# Designing an antibody against a Bacteroidota sorting domain

The target is a secretion system C-terminal sorting domain-containing protein from Bacteroidota: MDYKLNNYPNPFNESTVIEATIPENTSGEIIITDVTGKQVQRVVLSTSKNKVELQGNELGYGIFFYSLYINGEYIQTKKLIRIQ

The starting antibody Fv, with each chain numbered sequentially, is: VH: DVQLQESGPSLVKPSQTLSLTCSVTGDSISRNHQSWIRKFPGNRLEYMGYVSARGRTKYNPSLKSRISITRDTSKNQYYLDLNSVTTEDTATYYCANPHGIYWGQGTLVTVSA VL: DIVLTQSPATLSVTPGNSVSLSCRASQSVGDSLHWYQQKSHESPRLLIKFEDVKMSGIPSRFSGSGSGTDFTLSINSVETEDFGMYFCQQQEFKPHTFGGGTKLEIK

Computed backbone of the complex, before any changes:
Amino acid sequence: MDYKLNNYPNPFNESTVIEATIPENTSGEIIITDVTGKQVQRVVLSTSKNKVELQGNELGYGIFFYSLYINGEYIQTKKLIRIQ
Amino acid sequence: DVQLQESGPSLVKPSQTLSLTCSVTGDSISRNHQSWIRKFPGNRLEYMGYVSARGRTKYNPSLKSRISITRDTSKNQYYLDLNSVTTEDTATYYCANPHGIYWGQGTLVTVSA
Amino acid sequence: DIVLTQSPATLSVTPGNSVSLSCRASQSVGDSLHWYQQKSHESPRLLIKFEDVKMSGIPSRFSGSGSGTDFTLSINSVETEDFGMYFCQQQEFKPHTFGGGTKLEIK
Repeated sequence: MDYKLNNYPNPFNESTVIEATIPENTSGEIIITDVTGKQVQRVVLSTSKNKVELQGNELGYGIFFYSLYINGEYIQTKKLIRIQ
Repeated sequence: DVQLQESGPSLVKPSQTLSLTCSVTGDSISRNHQSWIRKFPGNRLEYMGYVSARGRTKYNPSLKSRISITRDTSKNQYYLDLNSVTTEDTATYYCANPHGIYWGQGTLVTVSA
Repeated sequence: DIVLTQSPATLSVTPGNSVSLSCRASQSVGDSLHWYQQKSHESPRLLIKFEDVKMSGIPSRFSGSGSGTDFTLSINSVETEDFGMYFCQQQEFKPHTFGGGTKLEIK
């Protein structure tokens, strides 16, 4: 299945929207990590709330990785870029 | 700092189960998925599988019912069991995080009669 | 499984010269192509994630490029500490797969 994990805009400064197609009767979770591998944010998605706005001021500048989990199963990782 | 370290026997007989432990310090294994990777003689790397942040597993189909990855979050450890080994399972075994940033030092396991 | 073909298998170079290492995927992996270095008796070290993102602490002489099926790791002015094995890895499709490696050795 293609979960269509993405964020827009990317790069961003003030905010970006993370979205994915979340299958019915499942829960979605996004874990955001920095380039050292440390978790810096966690976001929850669902079928009805498949887009979540991430505020840039909760992150530093640079490159982050975000990983989608569906019902606890790892699905996919993508990069997230915050610039000044 | 996050550190990973493999432990277990260096010699296993054919048909037995290879069992390894990955001990993690500096982060909780409940925050990200944790992986096992092996390097065969001749420098071929194989991704064996992972246990997810919530305890779910996914295995390389090439290993099918032979592989089991488990964890103990109270000890911050995760484990590899590989059943019915042959000499073709001789390799250096690594534990690693999924982003590839932290690796254990690796442990050579030889499968020999 | 996605096959990653690395070429050349061995690359001999005099320190100070520049080199390019190739990784070709059997089908498009988007930008989900990562590069590792492994020196003798060491664990793999992630150099570049997502084709061109250099990890923290990686020297500026390393860079990555490419997309889809064709990827390149470039080392500008090779230093003696750079000799060893280089692997590409894809994470677009499960199982995640590695290339066969390129050995970078002193000429």

All structures and binding outcomes here are computed predictions, and none comes from an experiment.

1. What does VH R56K do in CDR-H2? Predicted affinity is essentially unchanged. The arginine only grazes target N71 and E73, while the lysine rests against target G72. Either long, positive side chain seems acceptable beside this turn, and the starting design remains the parent sequence.

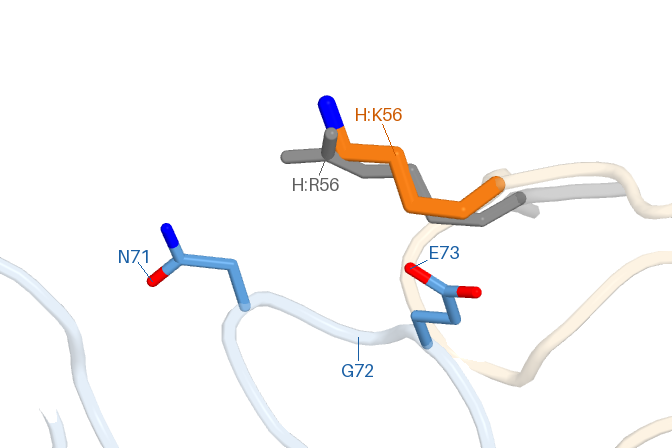
VH R56K near target N71, G72 and E73, with the old side chain in gray, the new one in orange and target residues in blue. Dashes in these pictures mark polar contacts in a single prediction; a bond that most other predictions lack is treated as absent in the text.

2. Does VH Y50F, also in CDR-H2, make a difference? The design scores level with the parent sequence, so tyrosine stays. Removing the hydroxyl costs a hydrogen bond to the backbone of target Y74, but the phenylalanine packs against that residue, which may compensate.

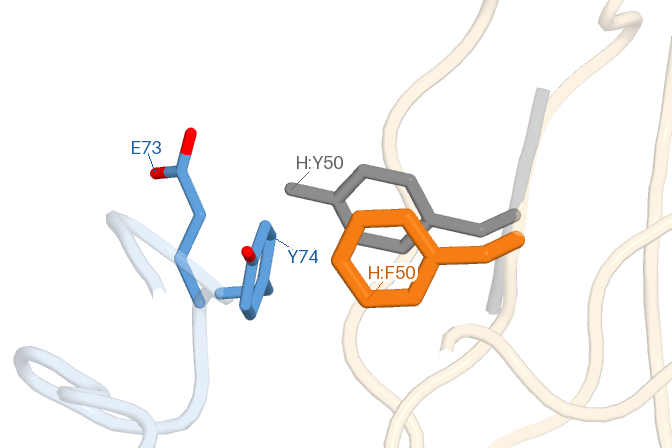
VH Y50F beside target E73 and Y74.

3. How does VH S52I fare in the same loop? It is a poorer predicted binder and is dropped. Serine hydrogen-bonds to the backbone of target G72. Isoleucine is larger and cannot make that bond, a plausible cause, though its predicted placement is too uncertain to confirm this.

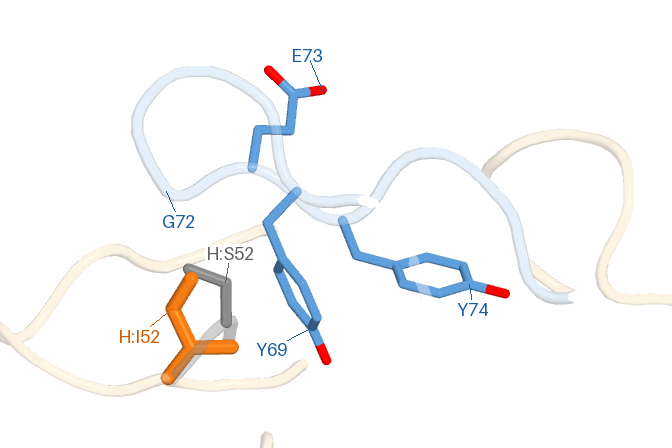
VH S52I with target Y69, G72, E73 and Y74.

4. What about VH S52R? Predicted affinity decreases, and serine is retained. No reliable binding arrangement emerges. Arginine can donate hydrogen bonds, but its donors lie at the end of a long chain, probably too far out to reproduce serine's bond to target G72.

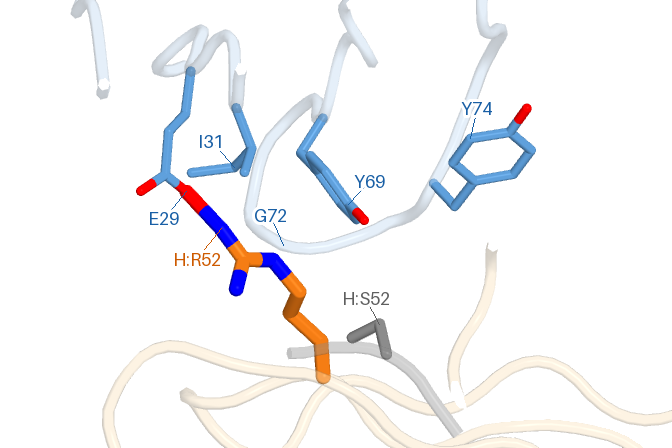
VH S52R among target E29, I31, Y69, G72 and Y74.

5. What happens with VH H33S in CDR-H1? This design scores below the parent sequence and is set aside. Histidine hydrogen-bonds to target Y69 and leans on target Y74. Serine may be too short to reach Y69, although the new complex is too uncertain to read contacts from.

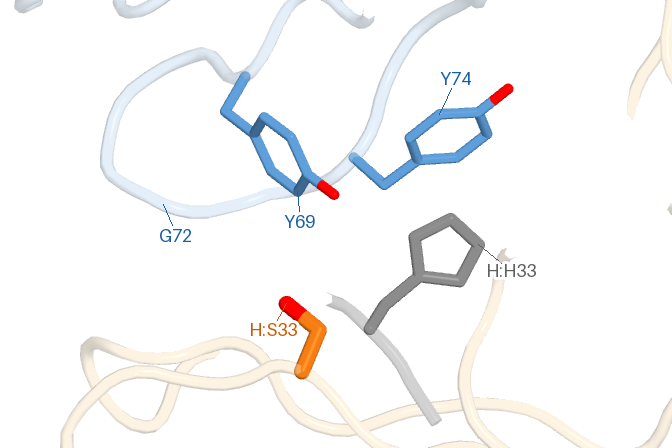
VH H33S near target Y69, G72 and Y74.

6. And VH S52Q? The result is a poorer predicted binder, so the parent sequence stands. Its position on the target is unresolved. Glutamine is polar and uncharged like serine but longer, suggesting that the bond to target G72 calls for a compact donor.

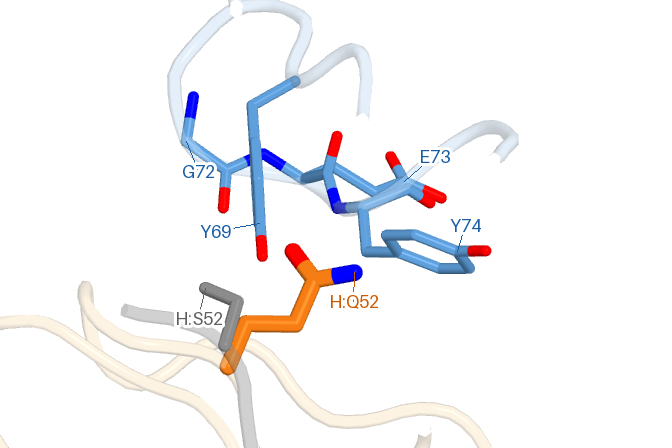
VH S52Q alongside target Y69, G72, E73 and Y74.

7. How do VH R31K in CDR-H1 and VL D31Y in CDR-L1 perform together? Predicted affinity decreases, and neither is kept. VH R31 only brushes target Q39, whereas VL D31 forms a salt bridge with target K79 that tyrosine cannot make. That loss is a reasonable suspect, but the replacements come together and the new complex has no dependable geometry.

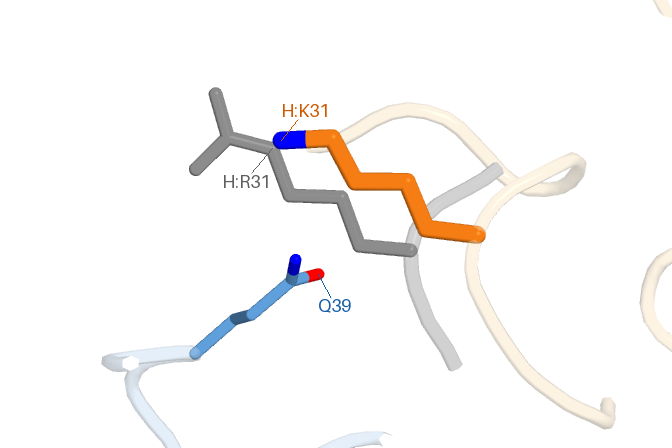
VH R31K near target Q39.

8. What comes of VH Y102W in CDR-H3? It scores about the same as the parent sequence and is not adopted. Tyrosine and tryptophan both hydrogen-bond to the backbone of target T36, so the larger ring appears to do the same job.

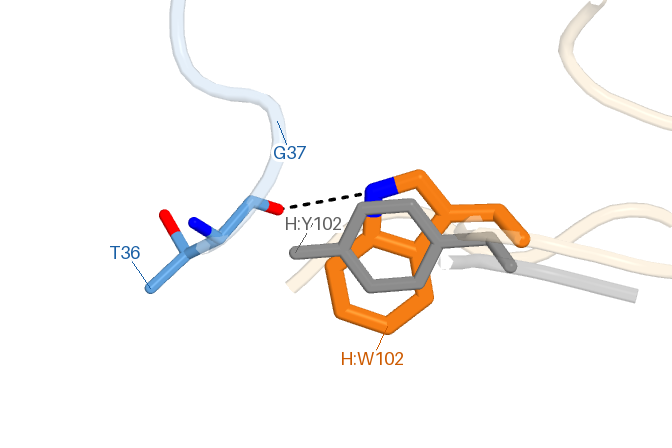
VH Y102W next to target T36 and G37.

9. Does VH R54K in CDR-H2 change anything? Predicted affinity holds steady, and arginine stays. Both side chains lie against target G72, and lysine preserves the positive charge and much of the reach.

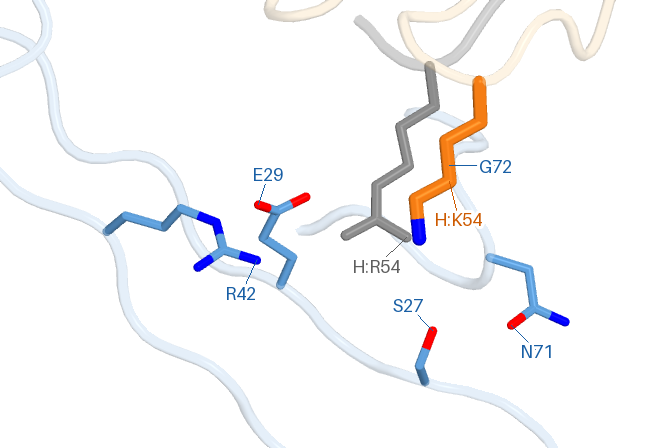
VH R54K with target E29, R42, N71 and G72.

10. What is the effect of pairing VH H33D in CDR-H1 with VH H99F in CDR-H3? The design scores far above the parent sequence and replaces it. VH D33 keeps the hydrogen bond to target Y69 and now packs there instead of on target Y74. VH H99 only skims target T33, S67 and T77, while the more hydrophobic phenylalanine settles against target T33, G37 and F65. VL S56 gains a backbone hydrogen bond to target V35 and contact with T36. Meanwhile, VH Y102 loses its bond to target T36, and VL F50 leaves target K78. Carboxylates accept hydrogen bonds well from tyrosine, and phenylalanine can cover nonpolar surface, so both may help, but their contributions cannot be separated.

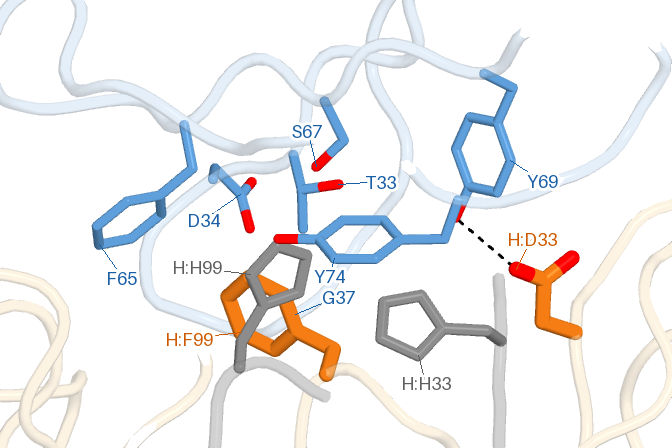
VH H33D and H99F with target T33, G37, F65, Y69 and Y74.

11. Does VH S30T in CDR-H1 matter? Predicted affinity barely moves, and the parent sequence is unchanged. Neither serine nor threonine makes lasting contact with the target, so the added methyl group probably has nothing to engage.

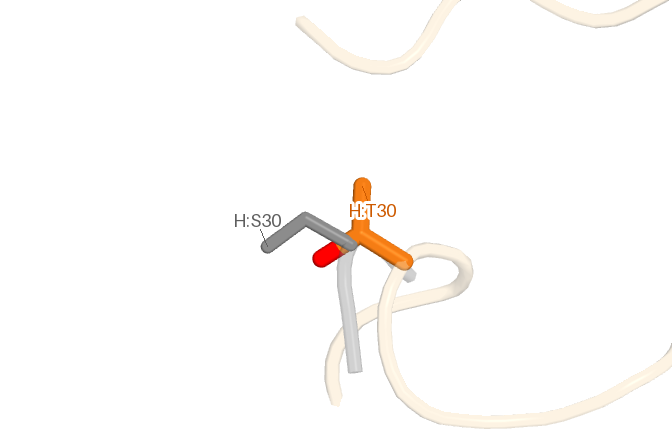
VH S30T, with no target residue close enough to be drawn.

12. How does VH A53L in CDR-H2 turn out? It gives a better predicted binder, which becomes the parent sequence. Alanine has no consistent target contact, but leucine reaches target Y69, where its greasy side chain likely suits the aromatic ring. Nearby, VH Y50 gains packing on target Y74, and VH R56 on target E73.

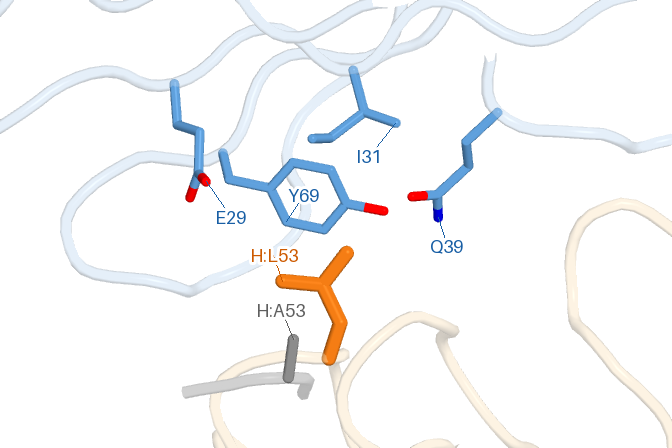
VH A53L near target E29, I31, Q39 and Y69.

13. What follows from VL M55Q in CDR-L2? Predicted affinity increases, and the replacement is carried forward. Methionine packs against target V35, which glutamine hardly reaches. Instead, the framework residue VL K49 packs on V35 and hydrogen-bonds to its backbone. VH F99 also shifts from target T33, G37 and F65 to T77. The benefit may come from this rearrangement, since glutamine's own contacts do not explain it.

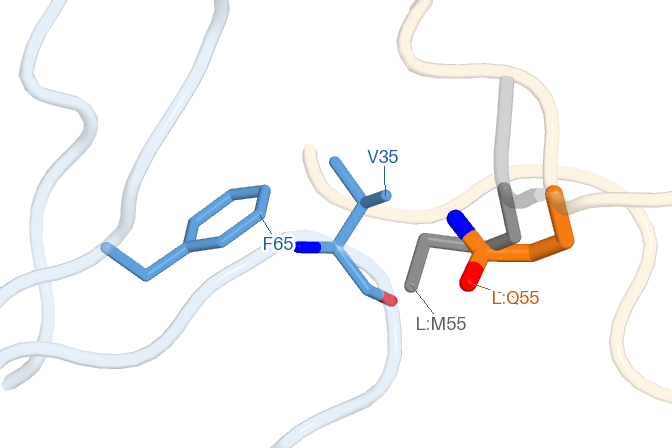
VL M55Q beside target V35 and F65.

14. Where does VL E92F in CDR-L3 land? It scores on a par with the parent sequence, which keeps its glutamate. That residue hydrogen-bonds to target Q76, whereas phenylalanine makes only glancing contact. The bond seems to contribute little.

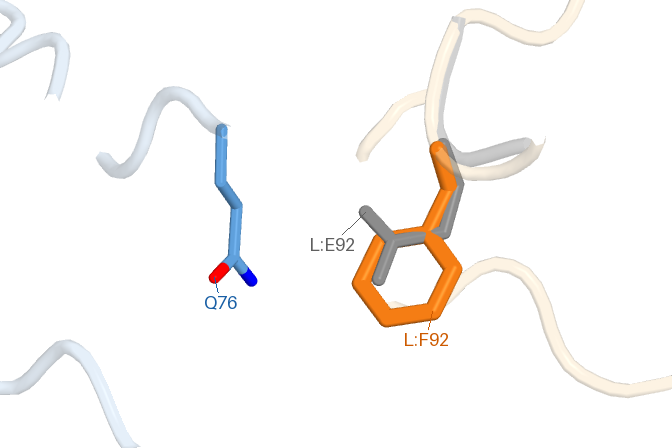
VL E92F next to target Q76.

15. What does VL F50I do in CDR-L2? The design scores below the parent sequence and is discarded. Both residues pack on target F65, T77 and K79, but the backbone hydrogen bond involving K79 disappears. So do VL D31's salt bridge to target K79, VL K49's bond to target V35 and VH R56's packing on target E73, although VL H96 gains contact with target Y74. The flat ring may hold its neighbors in place better than a branched side chain does.

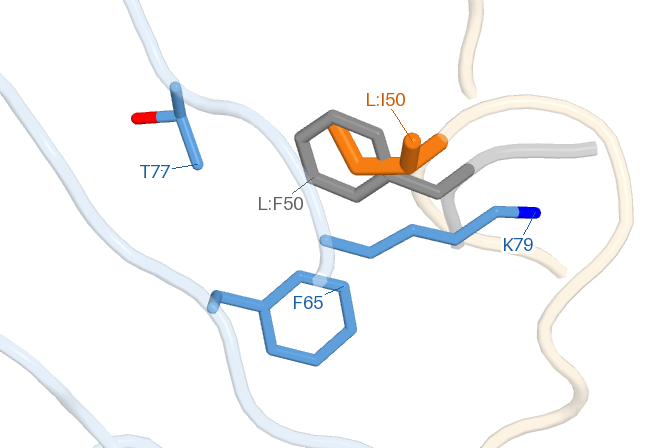
VL F50I against target F65, T77 and K79.

16. How about VH P98M in CDR-H3? This is a better predicted binder and takes over as the parent sequence. Proline makes no sustained target contact, while the long, flexible methionine packs on target Y74, as VH F99 now does too. VL K94 trades a salt bridge with target E73 for a hydrogen bond to the backbone of target I75. Fuller nonpolar coverage of Y74 is a likely reason for the gain.

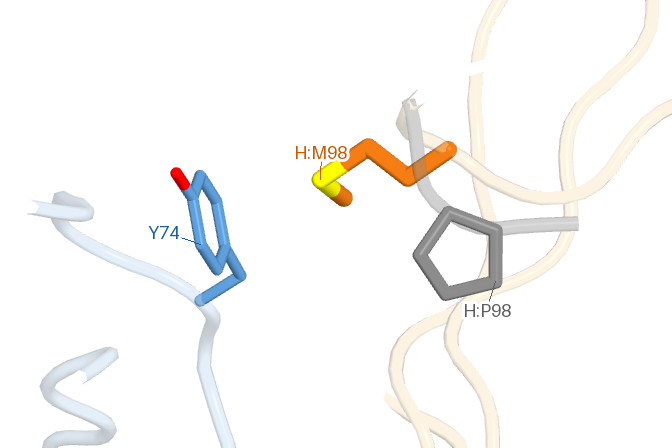
VH P98M beside target Y74.

17. What do VH S52T in CDR-H2 and VL E92Y in CDR-L3 do together? Predicted affinity stays about the same, and neither is carried forward. Threonine retains serine's packing on target Y69 and bond to the backbone of target G72, and adds contact with target E73 and Y74. Tyrosine gives up glutamate's bond to target Q76 and scarcely meets it. Opposing effects could cancel, but the result fits the idea that VH position 52 suits a small hydroxyl-bearing residue.

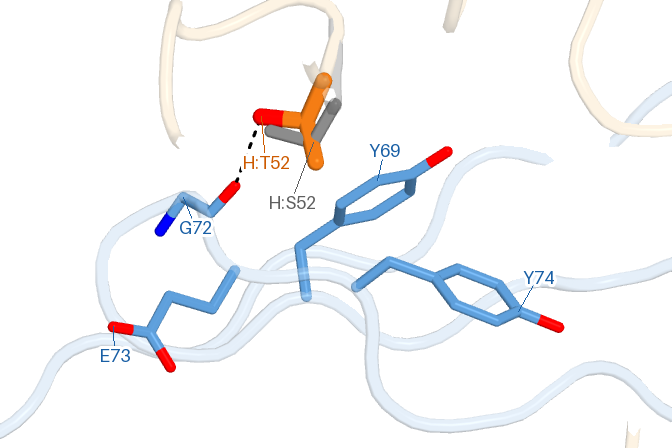
VH S52T with target Y69, G72, E73 and Y74.

The best overall is design 16, which scores far above the start and has a confidently predicted interface. It carries VH H33D, A53L, P98M and H99F, plus VL M55Q: VH: DVQLQESGPSLVKPSQTLSLTCSVTGDSISRNDQSWIRKFPGNRLEYMGYVSLRGRTKYNPSLKSRISITRDTSKNQYYLDLNSVTTEDTATYYCANMFGIYWGQGTLVTVSA VL: DIVLTQSPATLSVTPGNSVSLSCRASQSVGDSLHWYQQKSHESPRLLIKFEDVKQSGIPSRFSGSGSGTDFTLSINSVETEDFGMYFCQQQEFKPHTFGGGTKLEIK

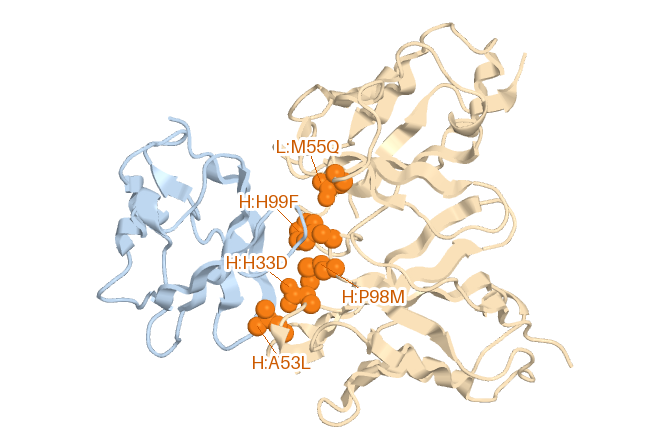
The final complex, with the target in pale blue, the binder in pale orange and side chains that differ from the start as orange spheres.

For this target, the predictions favor nonpolar side chains around its exposed tyrosines. VH L53 covers target Y69, while VH Y50, M98 and F99 gather on target Y74. They also favor a hydrogen-bond partner for Y69 at VH position 33, and serine or threonine at VH position 52 to bond with the backbone of target G72. Long, positive residues suit VH positions 54 and 56, whose arginines end up paired with target E29 and E73, though VH R54 also lies near the like-charged target R42.

On the light chain, the predictions favor an aromatic ring at VL position 50, against target F65, T77 and K79, with acidic VL D31 and D52 pairing with that lysine. VL K49 bonds to the backbone of target V35, and VL K94 to that of target Y74 and I75. Glutamine is preferred to methionine at VL position 55, apparently for indirect reasons.

The predictions argue against larger side chains such as isoleucine, glutamine or arginine at VH position 52, serine at VH position 33 and isoleucine at VL position 50. More tentatively, they discourage removing the charge from VL D31.